Q: Two sequences to start with, each numbered straight along the chain as shown.
Target, the DUF7683 domain-containing protein from Cytophagales: MNIHPFSEVERYIRFFEKERDQFMTGEILLESVQLVDLLKLIPEEEYKDDFLLFNCYELNEKRLEFLAKLLNKEIPYDLRKYKYYLEANSK
Starting binder, a nanobody: EVQLVESGGGLVQTGGSLRLSCTASGSISSLVNMGWYRQVPGTQYELVAGIFISGRLSYEDSVKGRFTISRDNAKNTLYLQMNSLKPEDTGMYYCAGISNDNRYPSWGQGTQVTVSS

Here is the predicted structure of the unmutated complex.
């Protein structure tokens, strides 16, 4: 299996129930968000050598609010029930 | 949009050296993370060397001490100096960078490096 690092990727907020984190409850496509903006969201000491942010990154309240502003949308979230992640899929 | 063009690849004997160059169509200073990927035949793409937004340099373990990444903003060029080359370094080398103006990373067409035993 060979993943081309410069393929077009889609990026998502994905969320999972804390009690049943094996299955995705839902996702929100980050259609208008650019990679340079995500590099501001996830600091270098966290992403390290993940040059293109292909790994999964947990989103706290501050990060969710940052993304909501970039999308120009209200994103209802419940951090008591769910864990939220920034994730990427290759097209 | 910043476009990147690699050069400097070629055929070299084990123990030899090559210097790869990557010239940007726009200002290379507008790129935030930049580096060199390679695809060695039969493997996936790997980040060989990178310069990150903080100025931190990163090298893949097998090239540490042999390869040096650098950039020259005045010449608008990113370099990869490759010394003590080994046959396992054979592959296609790609320059890549992330620009404020692009949704996706910029990358070039690649330059082939072939190291004979």
């Amino acid at each position: 299996m060979n993943i081309h690092p410069f393929s077009e990727v889609e990026r998502y907020i994905r969320f999972f129930e804390k009690e049943r984190d094996q299955f995705m409850t839902g996702e929100i496509l980050l259609e208008s968000v650019q990679l340079v903006d995500l590099l501001k969201l996830i600091p270098e000491e966290e992403y390290k050598d993940d040059f293109l942010l292909f790994n999964c990154y947990e989103l706290n309240e501050k990060r969710l609010e940052f993304l909501a502003k970039l999308l120009n949308k209200e994103i209802p979230y419940d951090l008591r029930k769910y864990k939220y992640y920034l994730e990427a899929n290759s097209k | 949009e910043v476009q990147l063009v690699e050069s400097g690849g070629g055929l070299v004997q084990t123990g030899g050296s090559l210097r790869l160059s990557c010239t940007a169509s726009g200002s290379i200073s507008s790129l935030v993370n930049m580096g060199w990927y390679r695809q060695v035949p039969g493997t996936q793409y790997e980040l060989v060397a990178g310069i990150f937004i903080s100025g931190r340099l990163s090298y893949e373990d097998s090239v540490k001490g042999r390869f040096t990444i650098s950039r020259d903003n005045a010449k608008n060029t990113l370099y990869l100096q490759m010394n003590s080359l080994k046959p396992e370094d054979t592959g296609m080398y790609y320059c890549a960078g992330i620009s404020n103006d692009n949704r996706y990373p910029s990358w070039g067409q690649g330059t082939q490096v072939t190291v004979s035993s």
Where does the nanobody sit in the model?

A: On a patch with a greasy middle and an acidic edge. The target's L35, L39, F51 and L52 form the middle, with P5 and F6 close by; E44 and D49 supply the charge, near Y47. In the binder, I98 and P105 of CDR3 pack on the greasy part. N33 of CDR1 hydrogen-bonds to the target's Y47, while R56 of CDR2 forms salt bridges with E44 and D49.

Q: How solid is this?

A: The structures are predicted, and the rankings are computed from them; nothing here is measured. Whether any of these designs really binds is unknown.

Q: The first mutant makes three changes to the starting design, which is the baseline: N33L, F52W and I98Y. How does it do?

A: N33 bonds to the target's Y47 and packs on F51. F52, in CDR2, packs on E44, Y47 and F51, and I98 packs on L35, L39 and L52. The mutant ranks far worse, so the baseline stands. The model settles on no reliable placement, leaving no new contacts to read. One likely factor is that leucine cannot replace asparagine's hydrogen bond, but the three effects can't be separated.

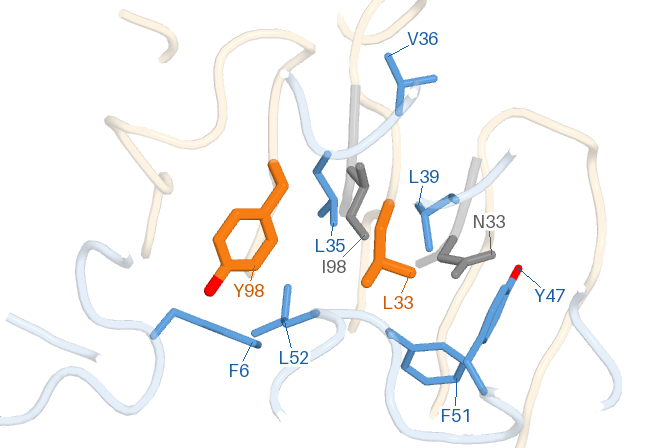
N33L and I98Y, with the old side chains in gray, the new ones in orange and the target's F6, L35, V36, L39, Y47, F51 and L52 in blue. Throughout, dashed lines are the polar contacts of just the one model drawn; a bond that most other predictions lack is treated as absent in the text.

Q: What about N33V alone?

A: The same asparagine is at stake, with its bond to the target's Y47 and its packing on F51. This mutant ranks worse, and the baseline is kept. Its pose is too uncertain to give contacts. Valine has no polar group to offer Y47, which probably matters here.

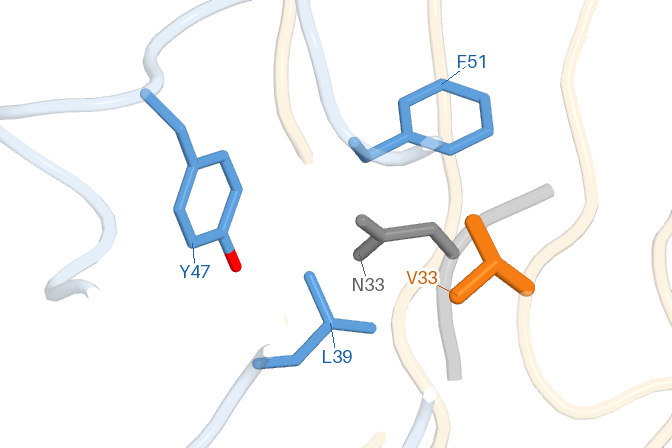
N33V in CDR1, near the target's L39, Y47 and F51.

Q: Next is Y104H, in CDR3.

A: Y104 packs on the target's E8, at the rim of the site. With histidine there, the design ranks worse and the baseline is unchanged. The interface is not predicted with confidence, and the contacts don't explain the drop.

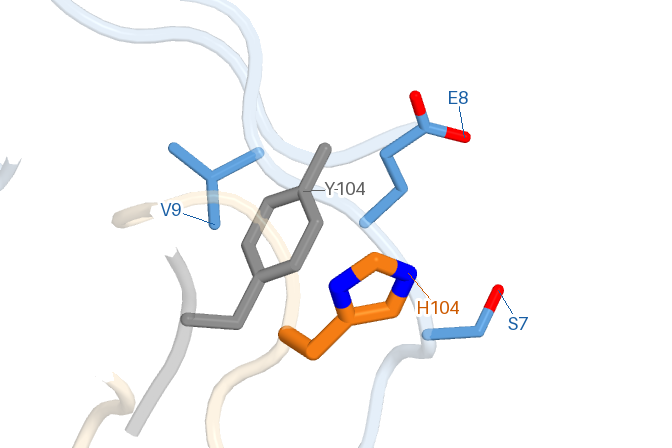
Y104H in CDR3, near the target's S7, E8 and V9.

Q: Then V32E, A96Y and N102H together?

A: All three old residues make only marginal contact: V32 with the target's L39, A96 with F51 and N102 with Q34. Even so, the mutant ranks far worse, and the baseline holds. No dependable pose emerges. V32E brings a negative charge towards greasy L39, a plausible part of the trouble, though any of the three could be responsible.

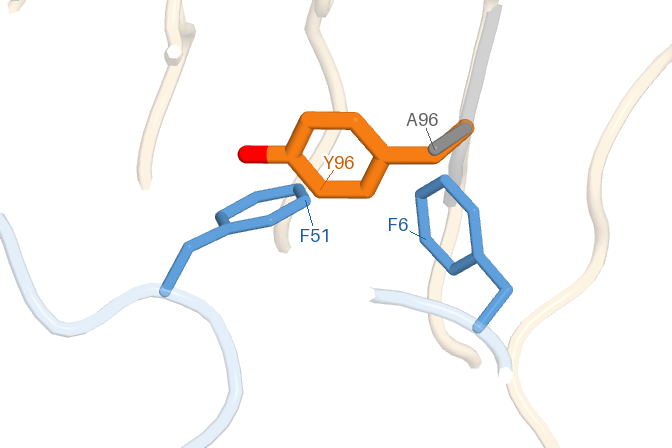
A96Y, laid onto the earlier design's pose, near the target's F6 and F51.

Q: Four changes now: G35D, I98L, R103L and P105A.

A: G35 only grazes the target's F51. I98 packs on L35, L39 and L52, and P105 on L35 and L52, while R103's side chain hydrogen-bonds to the backbone of E31. The combination ranks far worse and is dropped. Its contacts can't be read reliably. A charged aspartate near aromatic F51 may be costly, but the bundle doesn't isolate it.

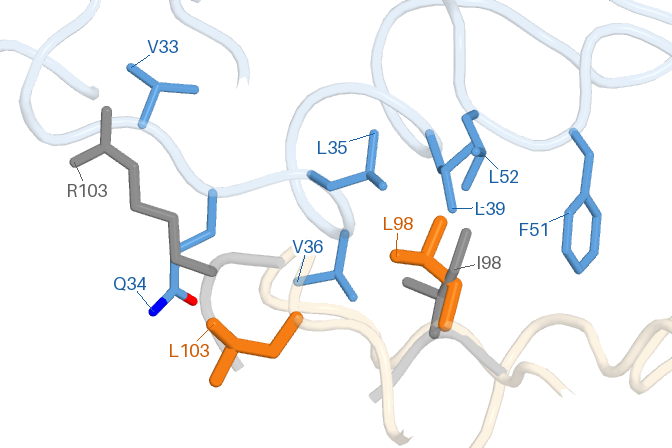
I98L and R103L, laid onto the earlier design's pose, near the target's V33, Q34, L35, V36, L39, F51 and L52.

Q: How does N33A fare alongside R103V and Y104G?

A: The baseline has N33 bonded to the target's Y47 and packed on F51, R103 bonded to the backbone of E31, and Y104 packed on E8. The mutant ranks worse, so nothing carries forward. Again the model is unsure of the pose. Alanine cannot make N33's side-chain hydrogen bond, which may contribute; the other two changes could matter as well.

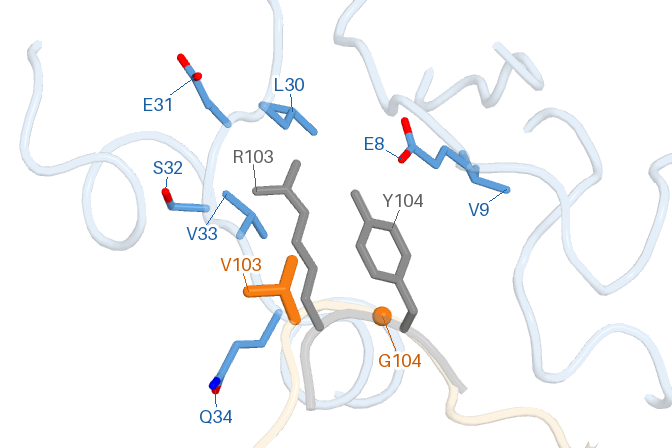
R103V and Y104G in CDR3, near the target's E8, V9, L30, E31, S32, V33 and Q34.

Q: And V32I, R56H and Y104E?

A: R56 is the busy one: salt bridges to the target's E44 and D49, a hydrogen bond to the backbone of K48, and packing on K48. V32 grazes L39, and Y104 packs on E8. This mutant ranks worse, leaving the baseline in place, and its placement is not trustworthy. Histidine usually carries less positive charge than arginine, so it may answer the acids less well, but the blame is shared among three changes.

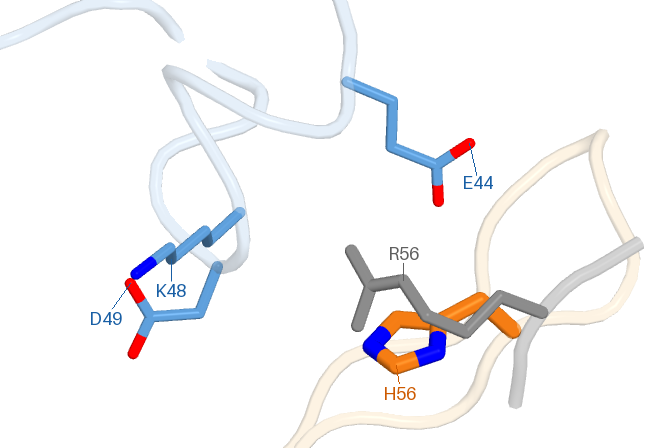
R56H in CDR2, near the target's E44, K48 and D49.

Q: Back to CDR1, with N33I on its own.

A: N33 still has its hydrogen bond to the target's Y47 and its packing on F51. Isoleucine ranks worse, and the baseline stays. No confident contacts are available. As with valine, a purely greasy side chain probably leaves Y47 without its polar partner.

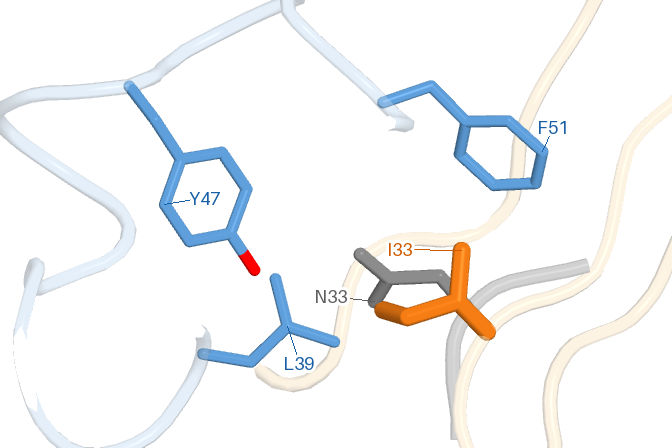
N33I, laid onto the earlier design's pose, near the target's L39, Y47 and F51.

Q: What does S58H do, at the edge of CDR2?

A: S58 hydrogen-bonds to the target's D49. The mutant ranks better and becomes the new baseline. H58 packs on D49 and F51, probably because its ring covers more surface than serine can. Elsewhere, N33 gains a hydrogen bond to the backbone of F51, L47 packs on D49, and Y104 packs on V9. In exchange, Y37 no longer packs on F51, and R56 loses its bond to K48's backbone and its salt bridge to D49, keeping the one to E44.

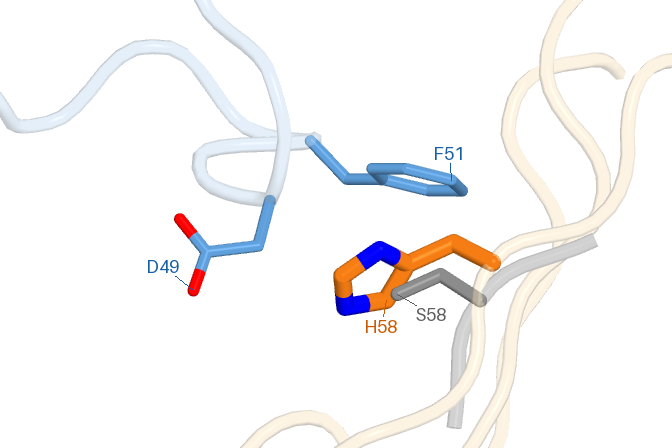
S58H in CDR2, near the target's D49 and F51.

Q: On that baseline, P105A alone?

A: P105 packs on the target's L35 and L52. The mutant ranks far worse, and the S58H design remains the baseline. The pose is lost to uncertainty. Alanine is smaller than proline and may cover too little of this greasy surface, at least with these neighbors.

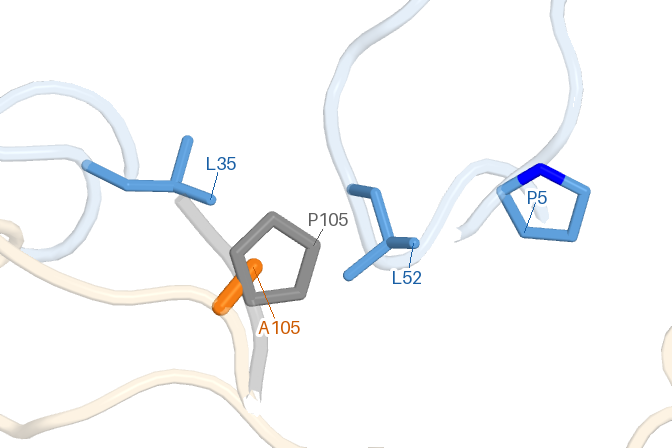
P105A, laid onto the earlier design's pose, near the target's P5, L35 and L52.

Q: The same change again, joined by N102A and Y104Q?

A: N102's backbone hydrogen-bonds to the target's Q34, Y104 packs on E8 and V9, and P105 packs on L35 and L52. This one also ranks far worse, so the baseline doesn't move. There is no clear pose to interpret. P105A alone gives a similar result, so it may account for much of the loss; what the other two add is unknown.

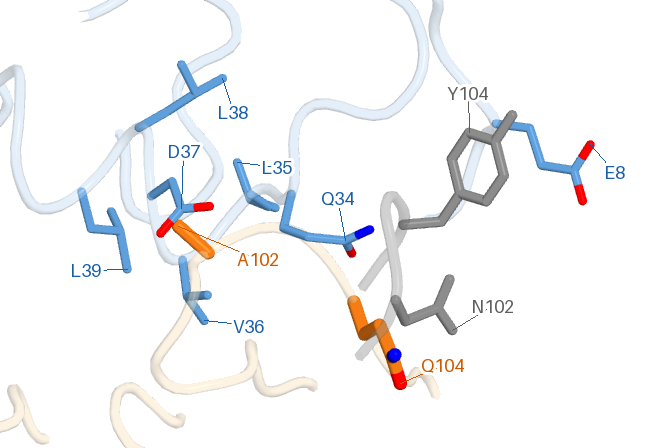
N102A and Y104Q, laid onto the earlier design's pose, near the target's E8, Q34, L35, V36, D37, L38 and L39.

Q: Next come F52L, D101G and Y104Q.

A: F52 packs on the target's E44, Y47, K48 and F51. D101 merely brushes Q34, and Y104 packs on E8 and V9. The trio ranks better and is carried forward. L52 keeps its packing on E44, Y47 and F51. The backbone of G101 bonds to Q34, and that of N102 pairs with the backbone of L35. Q104 still packs on E8 and V9 and adds a hydrogen bond to V9's backbone. Glutamine's polar side chain, able to bond as well as pack, may help, though the gain belongs to the trio.

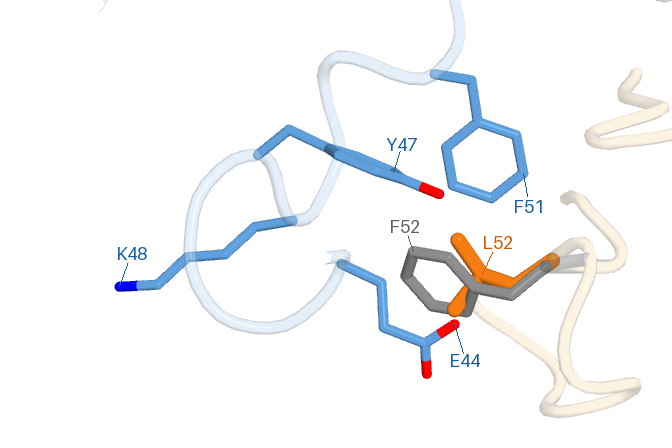
F52L in CDR2, near the target's E44, Y47, K48 and F51.

Q: With those in place, G50H, I53Y, R56Y and P105K?

A: G50 lightly touches the target's F51, and I53 does the same with E44 and Y47. R56 holds its salt bridge to E44, and P105 packs on L35 and L52. The mutant ranks far worse and goes no further. Its contacts can't be resolved. R56Y gives up the positive charge facing E44, one likely cost among four changes.

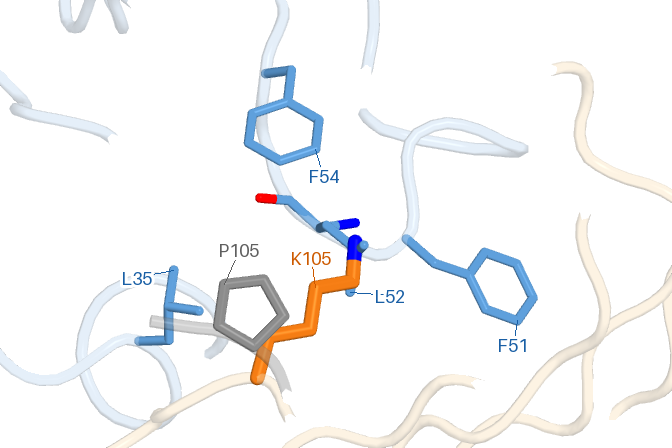
P105K, laid onto the earlier design's pose, near the target's L35, F51, L52 and F54.

Q: M34I, S54Y and N102Y?

A: M34 scarcely reaches the target's F51, S54 hydrogen-bonds to E44, and N102 pairs with L35 backbone to backbone. The result ranks far worse, and the baseline survives. Here the contacts are readable: I34 still brushes F51, and Y102 keeps the backbone pairing, but Y54 only skims E44. Losing that hydrogen bond may hurt, although it seems a small cause for so large a drop.

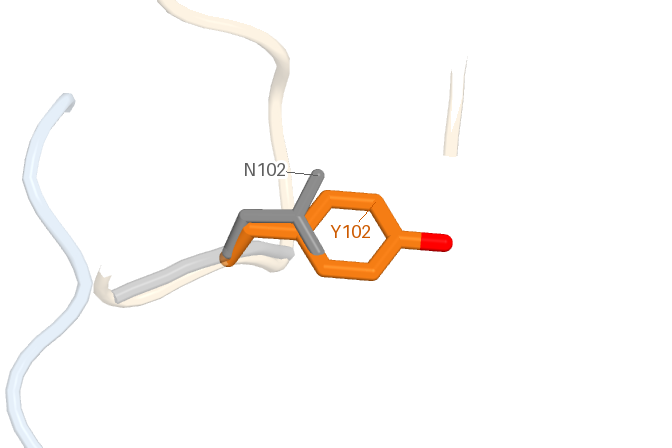
N102Y in CDR3, with no target residue close enough to be drawn.

Q: Now I53P, N102A, R103V and P105A.

A: I53 lightly touches the target's E44 and Y47, and N102 has its backbone pairing with L35. R103 packs on E31 and bonds to its backbone, and P105 packs on L35 and L52. The four together rank better and set a new baseline. P53 packs on E44, and the backbone of S54 now bonds to E44 too. A102 keeps the pairing, V103 packs on S32, and A105 packs on L52 alone; I98 lets go of L39. The firmer hold around E44 may outweigh what is lost. No single change earns the credit, and P105A is evidently tolerated in this company.

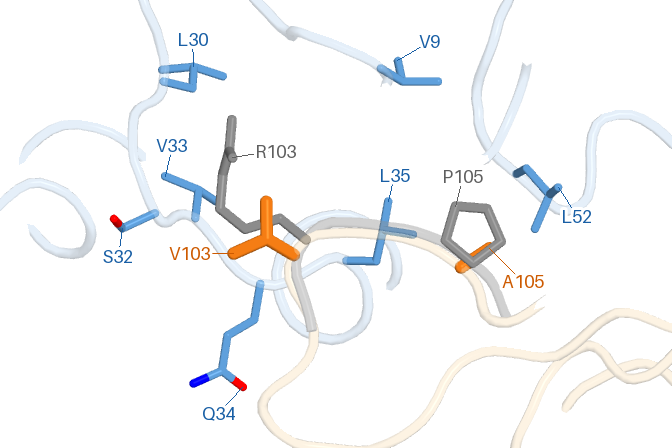
R103V and P105A in CDR3, near the target's V9, L30, S32, V33, Q34, L35 and L52.

Q: From there, N33R, R56S, N100S and G101H?

A: N33 bonds to the target's Y47 and to the backbone of F51, and also packs on F51. R56 has its salt bridge to E44, N100 grazes Q34 and V36, and G101's backbone bonds to Q34. The mutant ranks far worse, so the baseline is retained. The model offers no firm interface. Arginine is much longer than asparagine and may not fit at 33, but the other changes are equally open to suspicion.

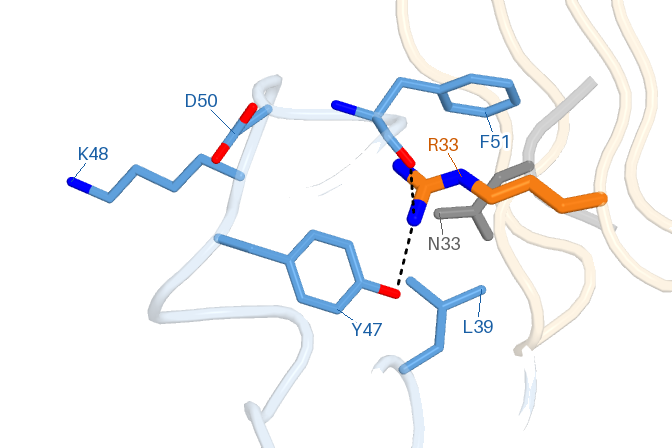
N33R in CDR1, near the target's L39, Y47, K48, D50 and F51.

Q: N33P, with A102D and V103I?

A: N33 has the same bonds and packing as before, A102 pairs with the backbone of the target's L35, and V103 packs on S32. This ranks worse, and the baseline stays put. D102 and I103 keep those contacts. P33 packs on L39 and F51 but makes no hydrogen bond, since its side chain has no polar group, and that is the likeliest weakness. Packing also disappears between L52 and Y47, P53 and E44, and A105 and L52.

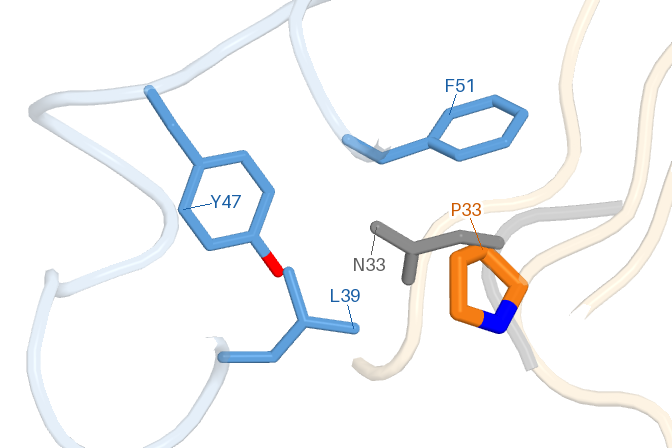
N33P in CDR1, near the target's L39, Y47 and F51.

Q: And Q104V by itself?

A: Q104 packs on the target's S7, E8 and V9 and hydrogen-bonds to V9's backbone. The change ranks far worse and is set aside. V104 has no lasting contact with the target, and the backbone bonds from G101 to Q34 and from A102 to L35 vanish. Y37 shifts its packing from L52 to F6, while V103 picks up L52. Valine cannot make glutamine's side-chain hydrogen bond, which probably loosens this end of CDR3.

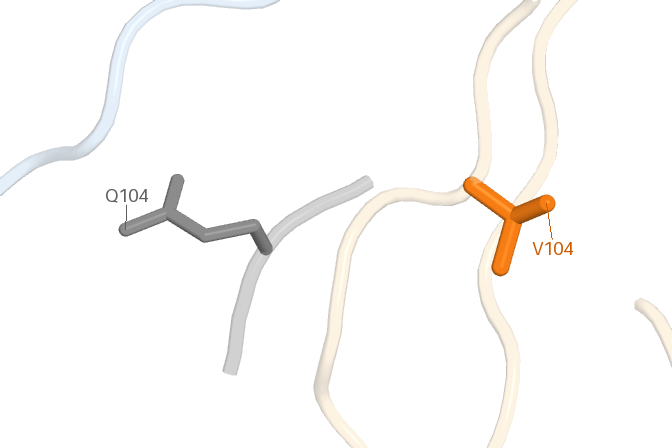
Q104V, with the old binder laid onto the new pose and no target residue close enough to be drawn.

Q: What of A105L?

A: A105 packs on the target's L52. The mutant ranks far worse, and the baseline is unchanged. L105 packs on L52 as well, and N33 gains packing on Y47, while Q104 stops packing on V9. Leucine's extra bulk may crowd its neighbors, but the contacts account poorly for a fall this steep.

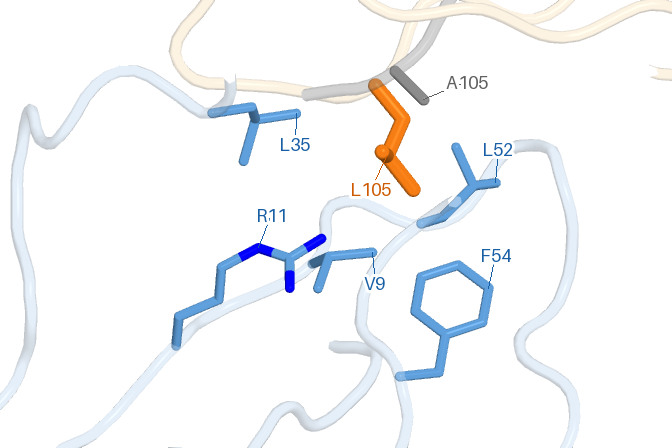
A105L in CDR3, near the target's V9, R11, L35, L52 and F54.

Q: Which design ranks best overall, then?

A: The one that adds I53P, N102A, R103V and P105A to S58H, F52L, D101G and Y104Q. It ranks far better than the start, with a confidently predicted interface.
Best design: EVQLVESGGGLVQTGGSLRLSCTASGSISSLVNMGWYRQVPGTQYELVAGILPSGRLHYEDSVKGRFTISRDNAKNTLYLQMNSLKPEDTGMYYCAGISNGAVQASWGQGTQVTVSS

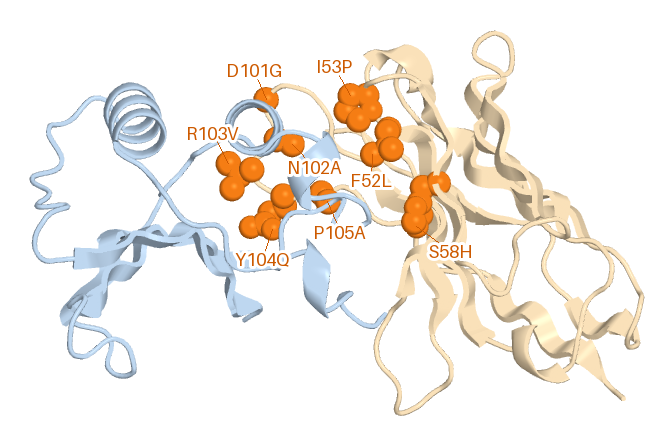
The whole final complex, with the target in pale blue, the binder in pale orange and the side chains that differ from the start as orange spheres.

Q: What does this target want from a binder?

A: The predictions favor a small polar side chain at 33, and asparagine above all. It bonds to the target's Y47 and the backbone of F51, and V and I each rank worse alone; L, A, R and P also fail, though in company.

Near the acidic edge, they favor keeping R56 for E44, since every mutant that replaces it ranks worse, always with other changes present. S54 also bonds to E44 and is best left small. H58 is the clearest gain, because it comes from a single change. L52 and P53 suit the surface around E44, but each arrives in a bundle.

In CDR3, I98 packs on the target's L35 and L52, and both bundles that alter it rank far worse. G101 and A102 bond through their backbones, so their side chains matter less directly, though a bulky one at 101 is a risk. Position 104 favors glutamine, which reaches V9's backbone; valine alone is a large step down. Position 105 depends on its neighbors: alanine fails beside the earlier loop and works in the final one, where leucine does not.

What to avoid, then, is greasy side chains at 33, losing the positive charge at 56, and judging 105 apart from the loop around it.